Substitutions in an antibody Fv against Bradyrhizobium YunG

YunG target sequence: MSFDPDDVHRALCRAWSLATASQWTASNPAAGQCNVTSLLIHELFGGELLKTPLPAGEHFYNRIGGKRYDFTASQFDAPIDYLDLPASRADAERGATRDELAELRAAFGKRSSRSEG

Starting Fv: VH: QVQLQQSGPRLVRPSQTLSLTCAISGDSVTAKNTGWSWIRQSPSRGLEWLGRTFYVDFWLNDYAVSVKSRITVNPDTSRNQFTLQLNSVTPEDTALYYCARASNTPTEPTGGAFDYWGQGTLVTVSS VL: QSALTQPASVSGSPGQSITISCTGTSSDVRFMKLLNWYQQHPDKAPKVLLYEVSKRASGVSSRFSGSKSGNTASLTISGLQAEDQADYHCSSLNSDKLTVFGGGTKLTVL

Predicted starting complex, target first:
């Protein structure tokens, strides 16, 4: 799958579930998903992992081709302050279980291979 | 204070399209972490969720399997409302129709529960 | 396809405690943590009582409490009062992440 941000975002919204983060709800599917999502996007498309501090803890996202992508930004009520600090896989993995990431990888792969309009 | 005001016809003939509107005040149809649903109630089926629309930088819809081939739920950002269209109605679509909001934010979580409901519209499908 | 099963009716006397059950299928057990309870008086829209099994909505009396075990959620009303006479509905998600309601339970206060 080539990196098309709109297609990736739509596939993520359908792939997220309670199995990928416990905060998930039907009308806020991105809730709690930043760790598993940033890890999967990095795994599939490369680039860099980024983070920014928030009152509730660190928020993770990606830089791909020099551009910032926060696919889980819809979880927030208001814009956040992006400091674009470097993050390691280990940083992001602290907030994601192996089962959660595996579930997201499987669900995203299913949606992206079946995305025929 | 959030209010949902419903409007639309109360009598629809079989095979026609049922159309209802839910006007929102005190909130925005594009509100983050918020979904907008249609739910109906009848003595024989109880409460039945039909579908929702919600905004996550683009619009998404979910529809109940039983009506998926006939239903459309559309937002209207310019009028701050959302609509139900149910095509090809039969007498089994006779019910009390509600619109409802589900909102879940980190500071005021509701777990996706419906915290505000419209007043209800009794729709009769009859010849 | 999964459904939420509730008893059709329950009854109790003023001052007693009663419990209303809501049971999903084993395939939907992980969505039971998102189960909600609604109270509905005649000719009124439903009103949320509990969300996420046990959390009370704003303004709801502590006489209403919730719990779950496996795929069964329970609403308990303690100190039963005449105004508690109503229909009670549970709601959650099915395995396709679509909203579902239980069949409803009519509570009669004797």
């Amino acid at each position: 799958m080539s990196f098309d941000p709109d297609d990736v975002h739509r596939a993520l919204c359908r792939a997220w579930s309670l199995a990928t983060a416990s905060q998930w709800t039907a009308s806020n599917p991105a809730a709690g998903q930043c760790n598993v999502t940033s890890l999967l996007i990095h795994e599939l498309f490369g680039g860099e992992l980024l983070k920014t501090p928030l009152p509730a803890g660190e928020h993770f996202y990606n830089r791909i081709g020099g551009k910032r992508y926060d696919f889980t930004a819809s979880q927030f009520d208001a814009p956040i302050d992006y400091l674009d600090l470097p993050a390691s896989r280990a940083d992001a993995e602290r907030g994601a279980t192996r089962d959660e990431l595996a579930e997201l990888r499987a669900a995203f792969g299913k949606r992206s291979s079946r995305s025929e309009g | 204070q959030v209010q949902l005001q419903q409007s639309g016809p109360r009598l629809v003939r079989p095979s026609q399209t049922l159309s209802l509107t839910c006007a929102i005040s005190g909130d925005s149809v594009t509100a983050k972490n918020t979904g907008w649903s249609w739910i109906r109630q009848s003595p024989s089926r109880g409460l039945e969720w039909l579908g929702r629309t919600f905004y996550v930088d683009f619009w998404l819809n979910d529809y109940a399997v039983s009506v998926k081939s006939r239903i459309t739920v559309n937002p209207d950002t310019s009028r701050n409302q959302f609509t139900l269209q149910l095509n090809s109605v039969t007498p089994e679509d006779t019910a009390l129709y509600y619109c409802a909001r589900a909102s879940n934010t980190p500071t005021e979580p509701t777990g996706g529960a419906f915290d505000y409901w419209g007043q209800g519209t009794l729709v009769t499908v009859s010849s | 396809q999964s459904a939420l099963t509730q008893p059709a009716s329950v009854s109790g006397s003023p001052g007693q405690s009663i419990t209303i059950s809501c049971t999903g299928t084993s395939s939907d057990v992980r969505f039971m943590k998102l189960l909600n309870w609604y109270q509905q008086h005649p000719d009124k829209a439903p009103k949320v009582l509990l969300y996420e099994v046990s959390k009370r909505a704003s303004g709801v009396s502590s006489r209403f409490s919730g719990s779950k075990s496996g795929n069964t959620a329970s609403l308990t009303i303690s100190g039963l009062q005449a105004e508690d006479q109503a229909d009670y509905h549970c709601s959650s998600l099915n395995s396709d992440k679509l909203t579902v309601f239980g069949g409803g339970t009519k509570l009669t206060v004797l």

The site on YunG spans a helix from His9 to Ala15, a loop from Trp16 to Pro29, the stretch from Ser74 to Ala78, and Arg111. Antibody residues carry H: for the heavy chain or L: for the light chain and are numbered sequentially along each, while unprefixed residues belong to YunG.

All structures and effects here come from computational prediction, and real binding may differ. Each candidate is built on and compared with the parent, the best design so far.

Candidate 1. H:Phe54 in CDR-H2 rests against Ser27 and Pro29. Does H:F54Y improve binding? Prediction: No, it makes binding worse. The variant cannot be placed reliably on YunG. The added hydroxyl may lack room or a polar partner.

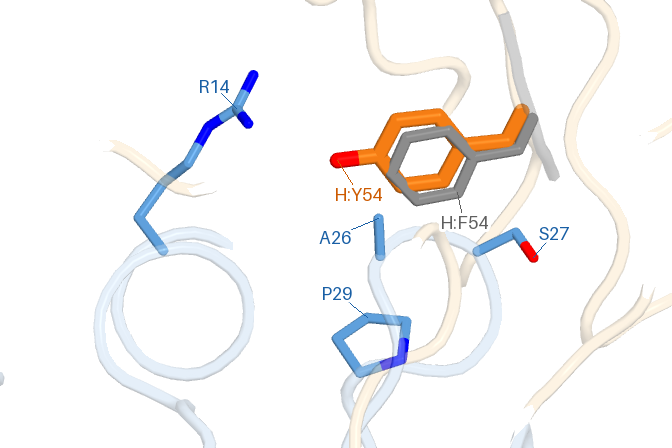
H:F54Y overlaid on the parent's pose near Ala26, Ser27 and Pro29, with the old side chain gray, the new one orange and target residues blue. Each close-up shows one of several predicted models, with close polar atoms joined by dashes; a bond that most other predictions lack is treated as absent in the text.

Candidate 2. H:Val56 in CDR-H2 touches Ser74. Does H:V56H strengthen or weaken binding? Prediction: It weakens it. The pose is uncertain, but a larger, polar ring may fit poorly where the compact valine sits.

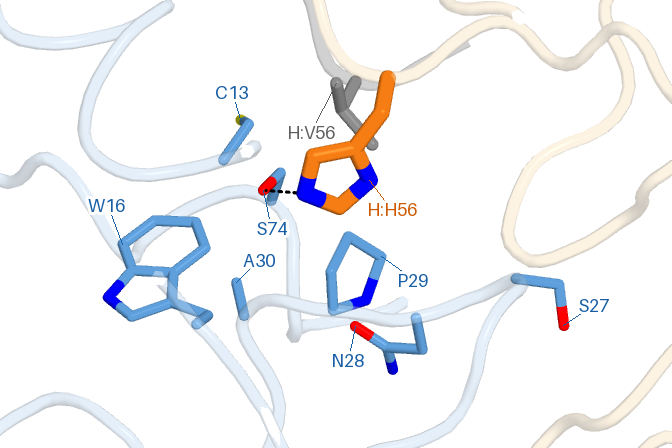
H:V56H with Ser74, Pro29 and neighboring target residues.

Candidate 3. H:Asn33 in CDR-H1 lies against Asn28 and hydrogen-bonds to it and to Asp77. Is binding up, down or flat after H:N33G? Prediction: Far down. No dependable pose emerges. Glycine has no side chain to bridge these two parts of the site, and it may also loosen the antibody loop.

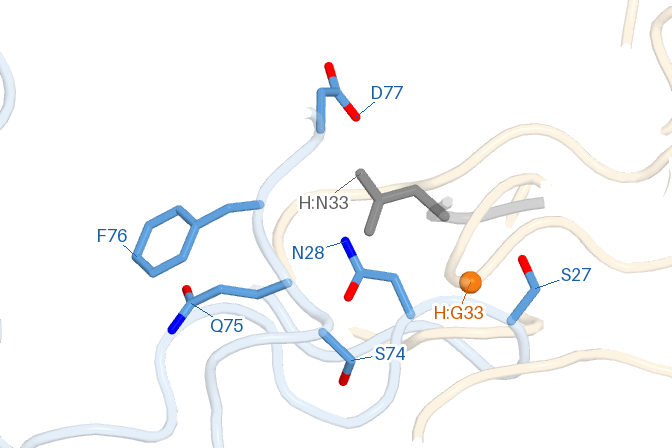
H:N33G overlaid on the parent's pose near Asn28, Ser74 and Asp77.

Candidate 4. H:Thr34 grazes Ser27, while H:Phe58 in CDR-H2 covers His9, Arg10 and Cys13. How do H:T34Y and H:F58H together change binding? Prediction: They erode it severely. The complex has no trustworthy arrangement. Added bulk in CDR-H1 or a less hydrophobic ring on the helix could be responsible.

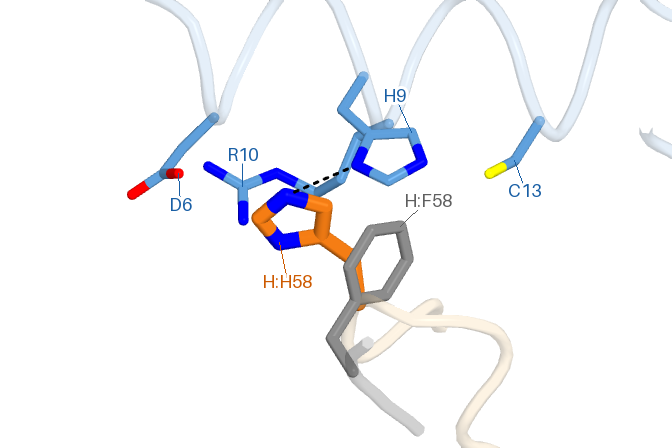
H:F58H beside His9, Arg10 and Cys13.

Candidate 5. H:Gly35 in CDR-H1 and H:Arg52 in CDR-H2 only brush Ser27 and Ala26, respectively. Suppose H:G35L and H:R52F are introduced: what happens to binding? Prediction: It likely improves greatly, and this becomes the parent. H:Leu35 packs against Ala26 and Ser27, whereas H:Phe52 makes no lasting target contact. New hydrogen bonds join H:Lys32 to the Phe76 backbone, H:Asn33 to the Ser74 backbone and H:Asn104 to Thr25, although L:Phe31 leaves Trp24. Leucine may fill a gap and phenylalanine may help shape the antibody surface, but their effects cannot be separated.

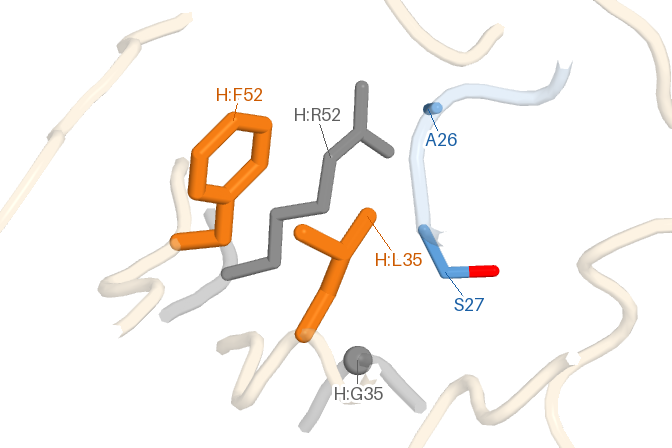
H:G35L and H:R52F near Ala26 and Ser27.

Candidate 6. H:Leu35 sits against Ala26 and Ser27. Is the H:L35F variant expected to keep, gain or lose binding? Prediction: Likely to lose a great deal. Its placement is unresolved, perhaps because a rigid aromatic ring is too large for the space leucine occupies.

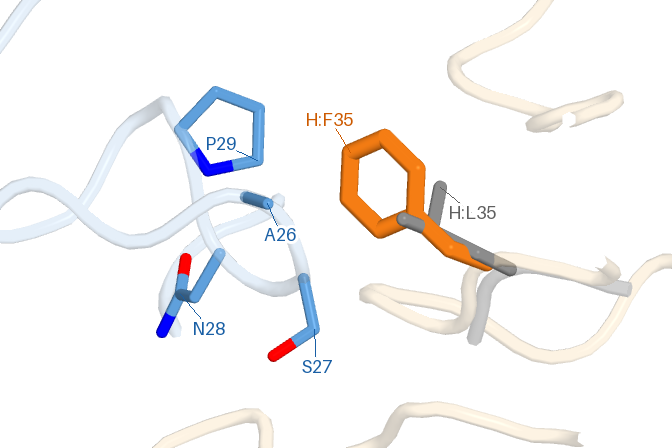
H:L35F beside the loop from Ala26 to Pro29.

Candidate 7. H:Leu35 contacts Ala26 and Ser27, and H:Phe58 contacts His9, Arg10 and Cys13. Do H:L35I and H:F58Y improve binding? Prediction: No, they make it worse. Isoleucine keeps leucine's partners, while tyrosine hydrogen-bonds to the His9 and Arg10 backbone but gives up Cys13. The new bonds may not repay the cost of burying a hydroxyl, or isoleucine's branching may fit less well.

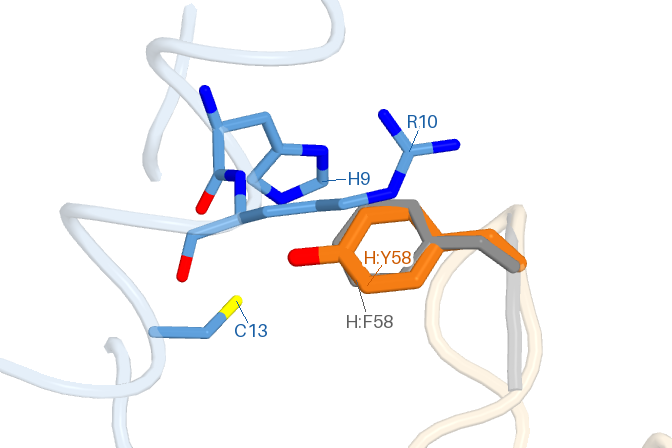
H:F58Y beside His9, Arg10 and Cys13.

Candidate 8. H:Leu35 meets Ala26 and Ser27, and the backbone of H:Asn61 in CDR-H2 hydrogen-bonds to Arg14. Do H:L35G and H:N61L strengthen or weaken binding? Prediction: They weaken it greatly. Both positions are left with only glancing contact, and the links from H:Asn33 to Ser74 and H:Thr107 to Asp77 are reduced. A reopened gap beside Ala26 is a plausible cause, though the lost Arg14 bond may also matter.

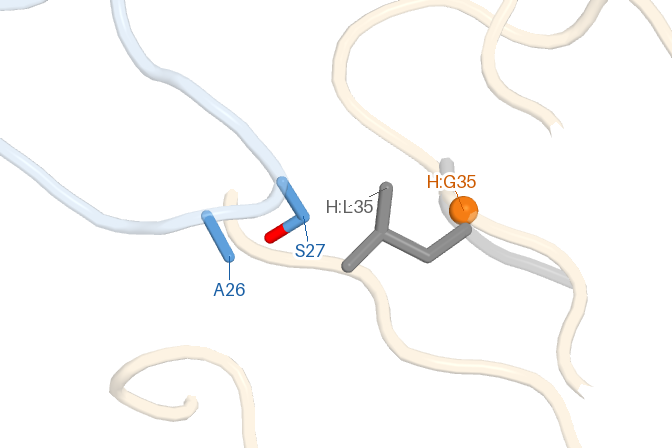
H:L35G near Ala26 and Ser27.

Candidate 9. In CDR-H3, H:Asn104 hydrogen-bonds to Thr25 and Asn28, and H:Thr107 to Asp77. Is binding up, down or flat after H:N104D with H:T107V? Prediction: Flat, so the parent stays. Aspartate keeps the Thr25 bond, but valine scarcely reaches Asp77. New hydrogen bonds from H:Asn33 and H:Ala102 to Ser27 may offset that loss.

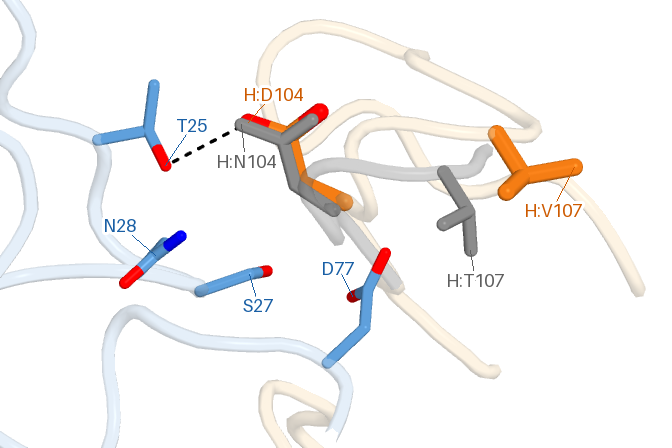
H:N104D and H:T107V with Thr25, Ser27, Asn28 and Asp77.

Candidate 10. H:Gly112 in CDR-H3 makes only faint contact with Ser27. How does H:G112D change binding? Prediction: It boosts binding, and the substitution is carried forward. Aspartate lies along Thr25, Ala26 and Ser27, hydrogen-bonding to the backbone of the latter two and to the Ser27 side chain. H:Asn33 and H:Asn104 also gain bonds to Ser27. A short carboxylate accepts hydrogen bonds from backbone amides and hydroxyls, which probably suits this loop.

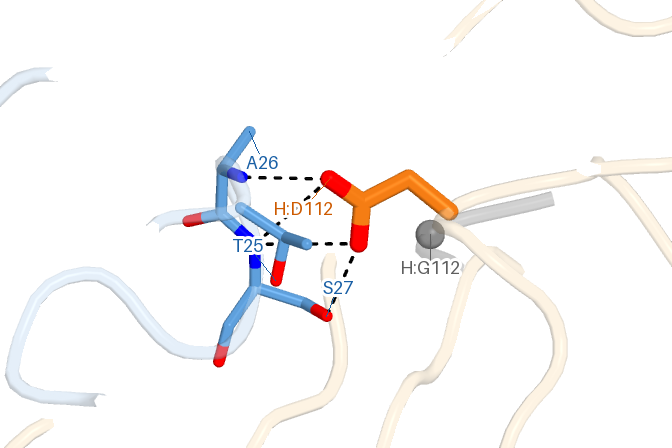
H:G112D beside Thr25, Ala26 and Ser27.

Candidate 11. L:Phe31 in CDR-L1 leans on Leu18. Suppose L:F31Y is introduced: what happens to binding? Prediction: Probably little change, and the parent stays. Tyrosine retains Leu18 and also reaches Trp24, suggesting that either aromatic ring serves this hydrophobic patch.

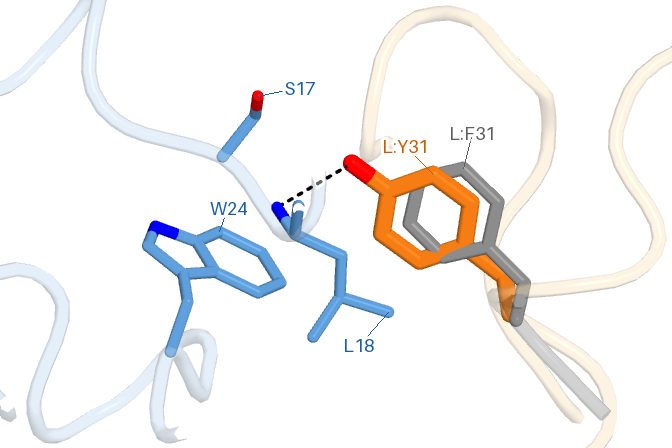
L:F31Y with Ser17, Leu18 and Trp24.

Candidate 12. H:Asn104 hydrogen-bonds to Thr25 and Ser27, and H:Asp112 to Ala26 and Ser27. Should a variant with H:N104Y and H:D112T keep, gain or lose binding? Prediction: Likely to lose much of it. Tyrosine merely skims Ser27 and Asn28, threonine touches Ala26 without hydrogen bonding, and H:Thr107 loses its bonds to Asp77. A new bond from the H:Gly111 backbone to Ser27 apparently cannot replace the polar network, though neither substitution can be blamed alone.

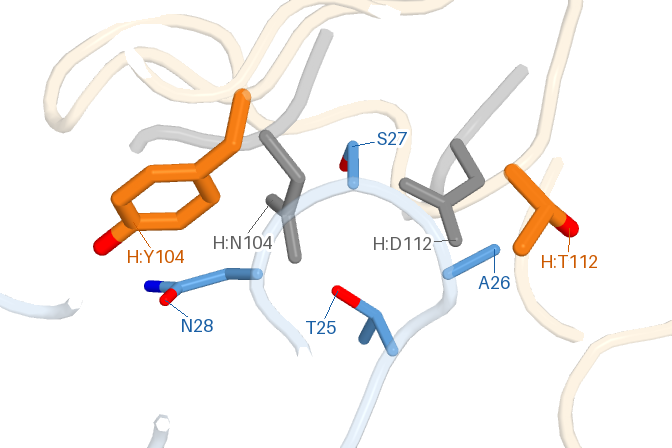
H:D112T and H:N104Y along the loop from Thr25 to Asn28.

Candidate 13. At the helix, H:Phe58 lies over His9, Arg10 and Cys13, and the H:Asn61 backbone bonds to Arg14. Do H:F58N and H:N61Q improve binding? Prediction: No, binding is worse. H:Asn58 hydrogen-bonds to Arg10 but lacks the ring's packing, H:Gln61 hardly meets Arg14, and the salt bridge from H:Asp62 to Arg14 disappears. Together these changes probably loosen the hold on the helix.

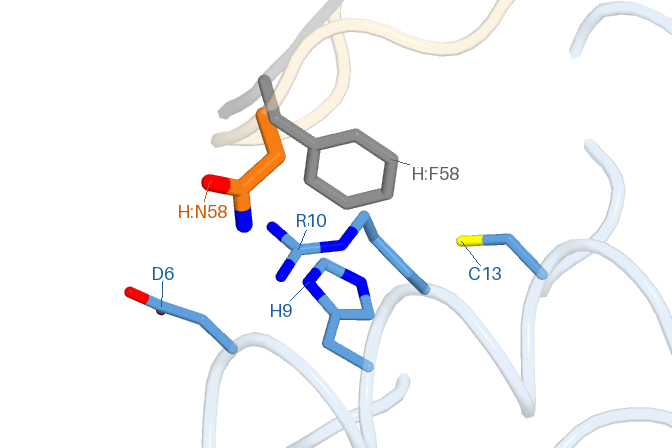
H:F58N near Asp6, His9, Arg10 and Cys13.

Candidate 14. H:Asn33 hydrogen-bonds to Ser27 and Ser74 and touches Asn28, while L:Phe31 rests on Leu18. Do H:N33R and L:F31Y strengthen or weaken binding? Prediction: They strengthen it, and both enter the parent. Arginine stretches along Ser27 and Asn28, bonds to the Ser74 and Gln75 backbone and forms a salt bridge with Asp77. Tyrosine adds a bond to the Leu18 backbone and contact with Trp24, while H:Asn104 loses its bonds to Thr25 and Ser27. Since L:F31Y alone is neutral, arginine's reach and charge are the likelier cause, although the two could cooperate.

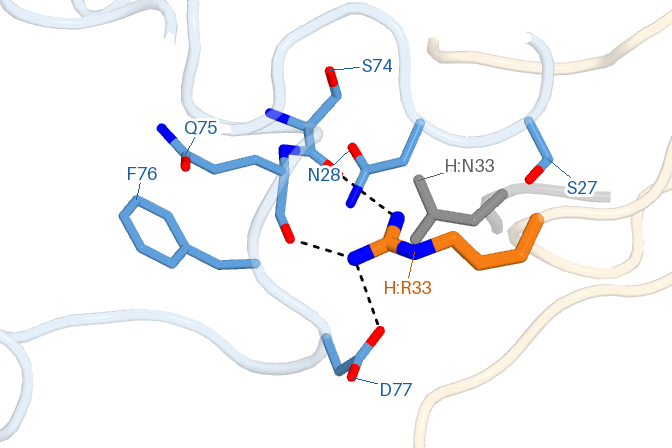
H:N33R with Ser27, Asn28 and the stretch from Ser74 to Asp77.

Candidate 15. H:Arg33 spans Ser27, Asn28, Ser74, Gln75 and Asp77, and L:Tyr31 contacts Leu18 and Trp24. Is binding up, down or flat after H:R33G with L:Y31T? Prediction: Down. Glycine only grazes Ser27, and threonine only grazes Leu18. Losing the salt bridge and the aromatic packing probably outweighs the restored bond from H:Asn104 to Thr25.

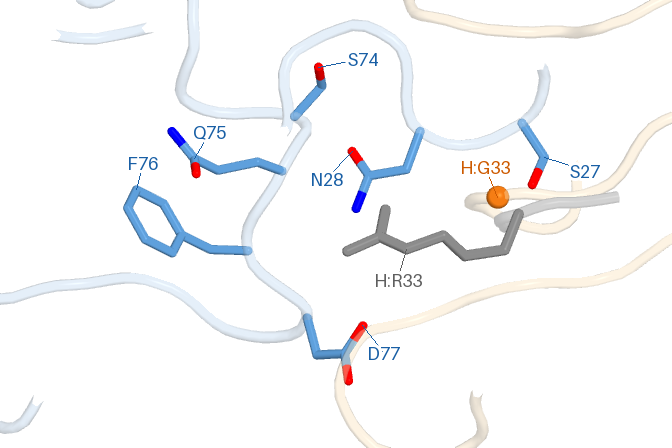
H:R33G near Ser27, Asn28, Ser74 and Asp77.

Candidate 16. H:Pro106 in CDR-H3 is just within reach of Asp77. How does H:P106A change binding? Prediction: It leaves binding about as it is, and the parent stays. Alanine's contact is equally marginal, suggesting that the proline ring contributes little here.

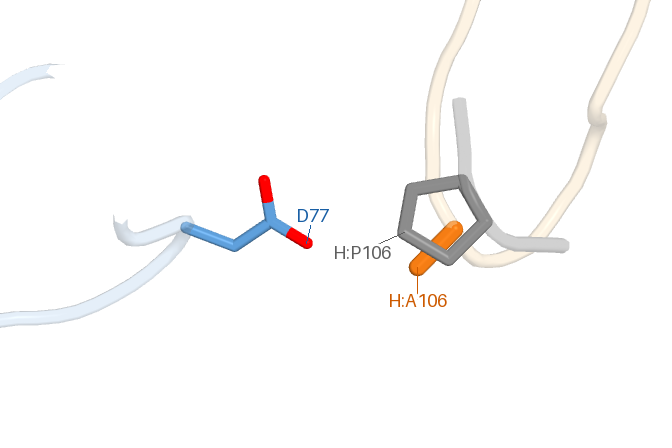
H:P106A near Asp77.

The best design overall is candidate 14, which carries H:N33R, H:G35L, H:R52F, H:G112D and L:F31Y. It is predicted to bind far better than the starting Fv, and its interface is modelled with confidence.

Final Fv: VH: QVQLQQSGPRLVRPSQTLSLTCAISGDSVTAKRTLWSWIRQSPSRGLEWLGFTFYVDFWLNDYAVSVKSRITVNPDTSRNQFTLQLNSVTPEDTALYYCARASNTPTEPTGDAFDYWGQGTLVTVSS VL: QSALTQPASVSGSPGQSITISCTGTSSDVRYMKLLNWYQQHPDKAPKVLLYEVSKRASGVSSRFSGSKSGNTASLTISGLQAEDQADYHCSSLNSDKLTVFGGGTKLTVL

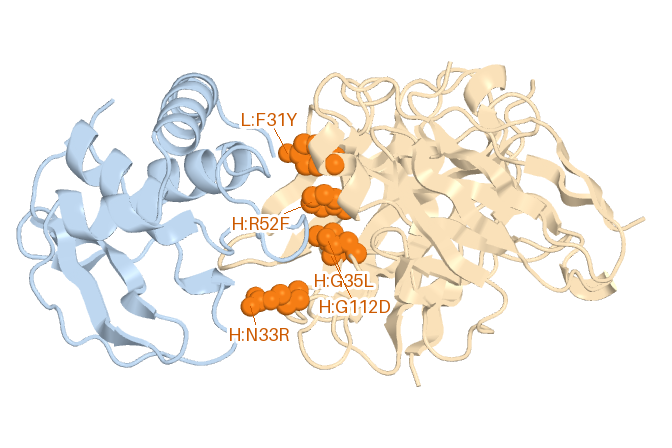
The whole final complex, with YunG pale blue, the Fv pale orange and side chains that differ from the start as orange spheres.

What does YunG want from a binder? The predictions favor a close fit around Ala26 and Ser27: leucine at H:35, phenylalanine at H:54, and a short hydrogen-bond acceptor, aspartate, at H:112. H:Phe52 accompanies the leucine, with its own contribution unresolved. They also favor a long, positive side chain at H:33 that reaches from this loop to Asp77.

On the helix, the favored design keeps a hydrophobic ring at H:58 and the backbone bond from H:Asn61 to Arg14. At Leu18 and Trp24, either phenylalanine or tyrosine serves at L:31. L:Leu34, L:Leu93 and L:Lys97 also contact Trp24, though no candidate varies them.

The predictions argue against glycine at H:33, phenylalanine at H:35, tyrosine at H:54 and histidine at H:56. Paired substitutions add less certain warnings against glycine at H:35, more polar residues at H:58, replacing H:Asn61, and combining tyrosine at H:104 with threonine at H:112. H:106 and H:107 appear more tolerant. An added hydrogen bond does not guarantee better predicted binding, particularly where packing is given up for it.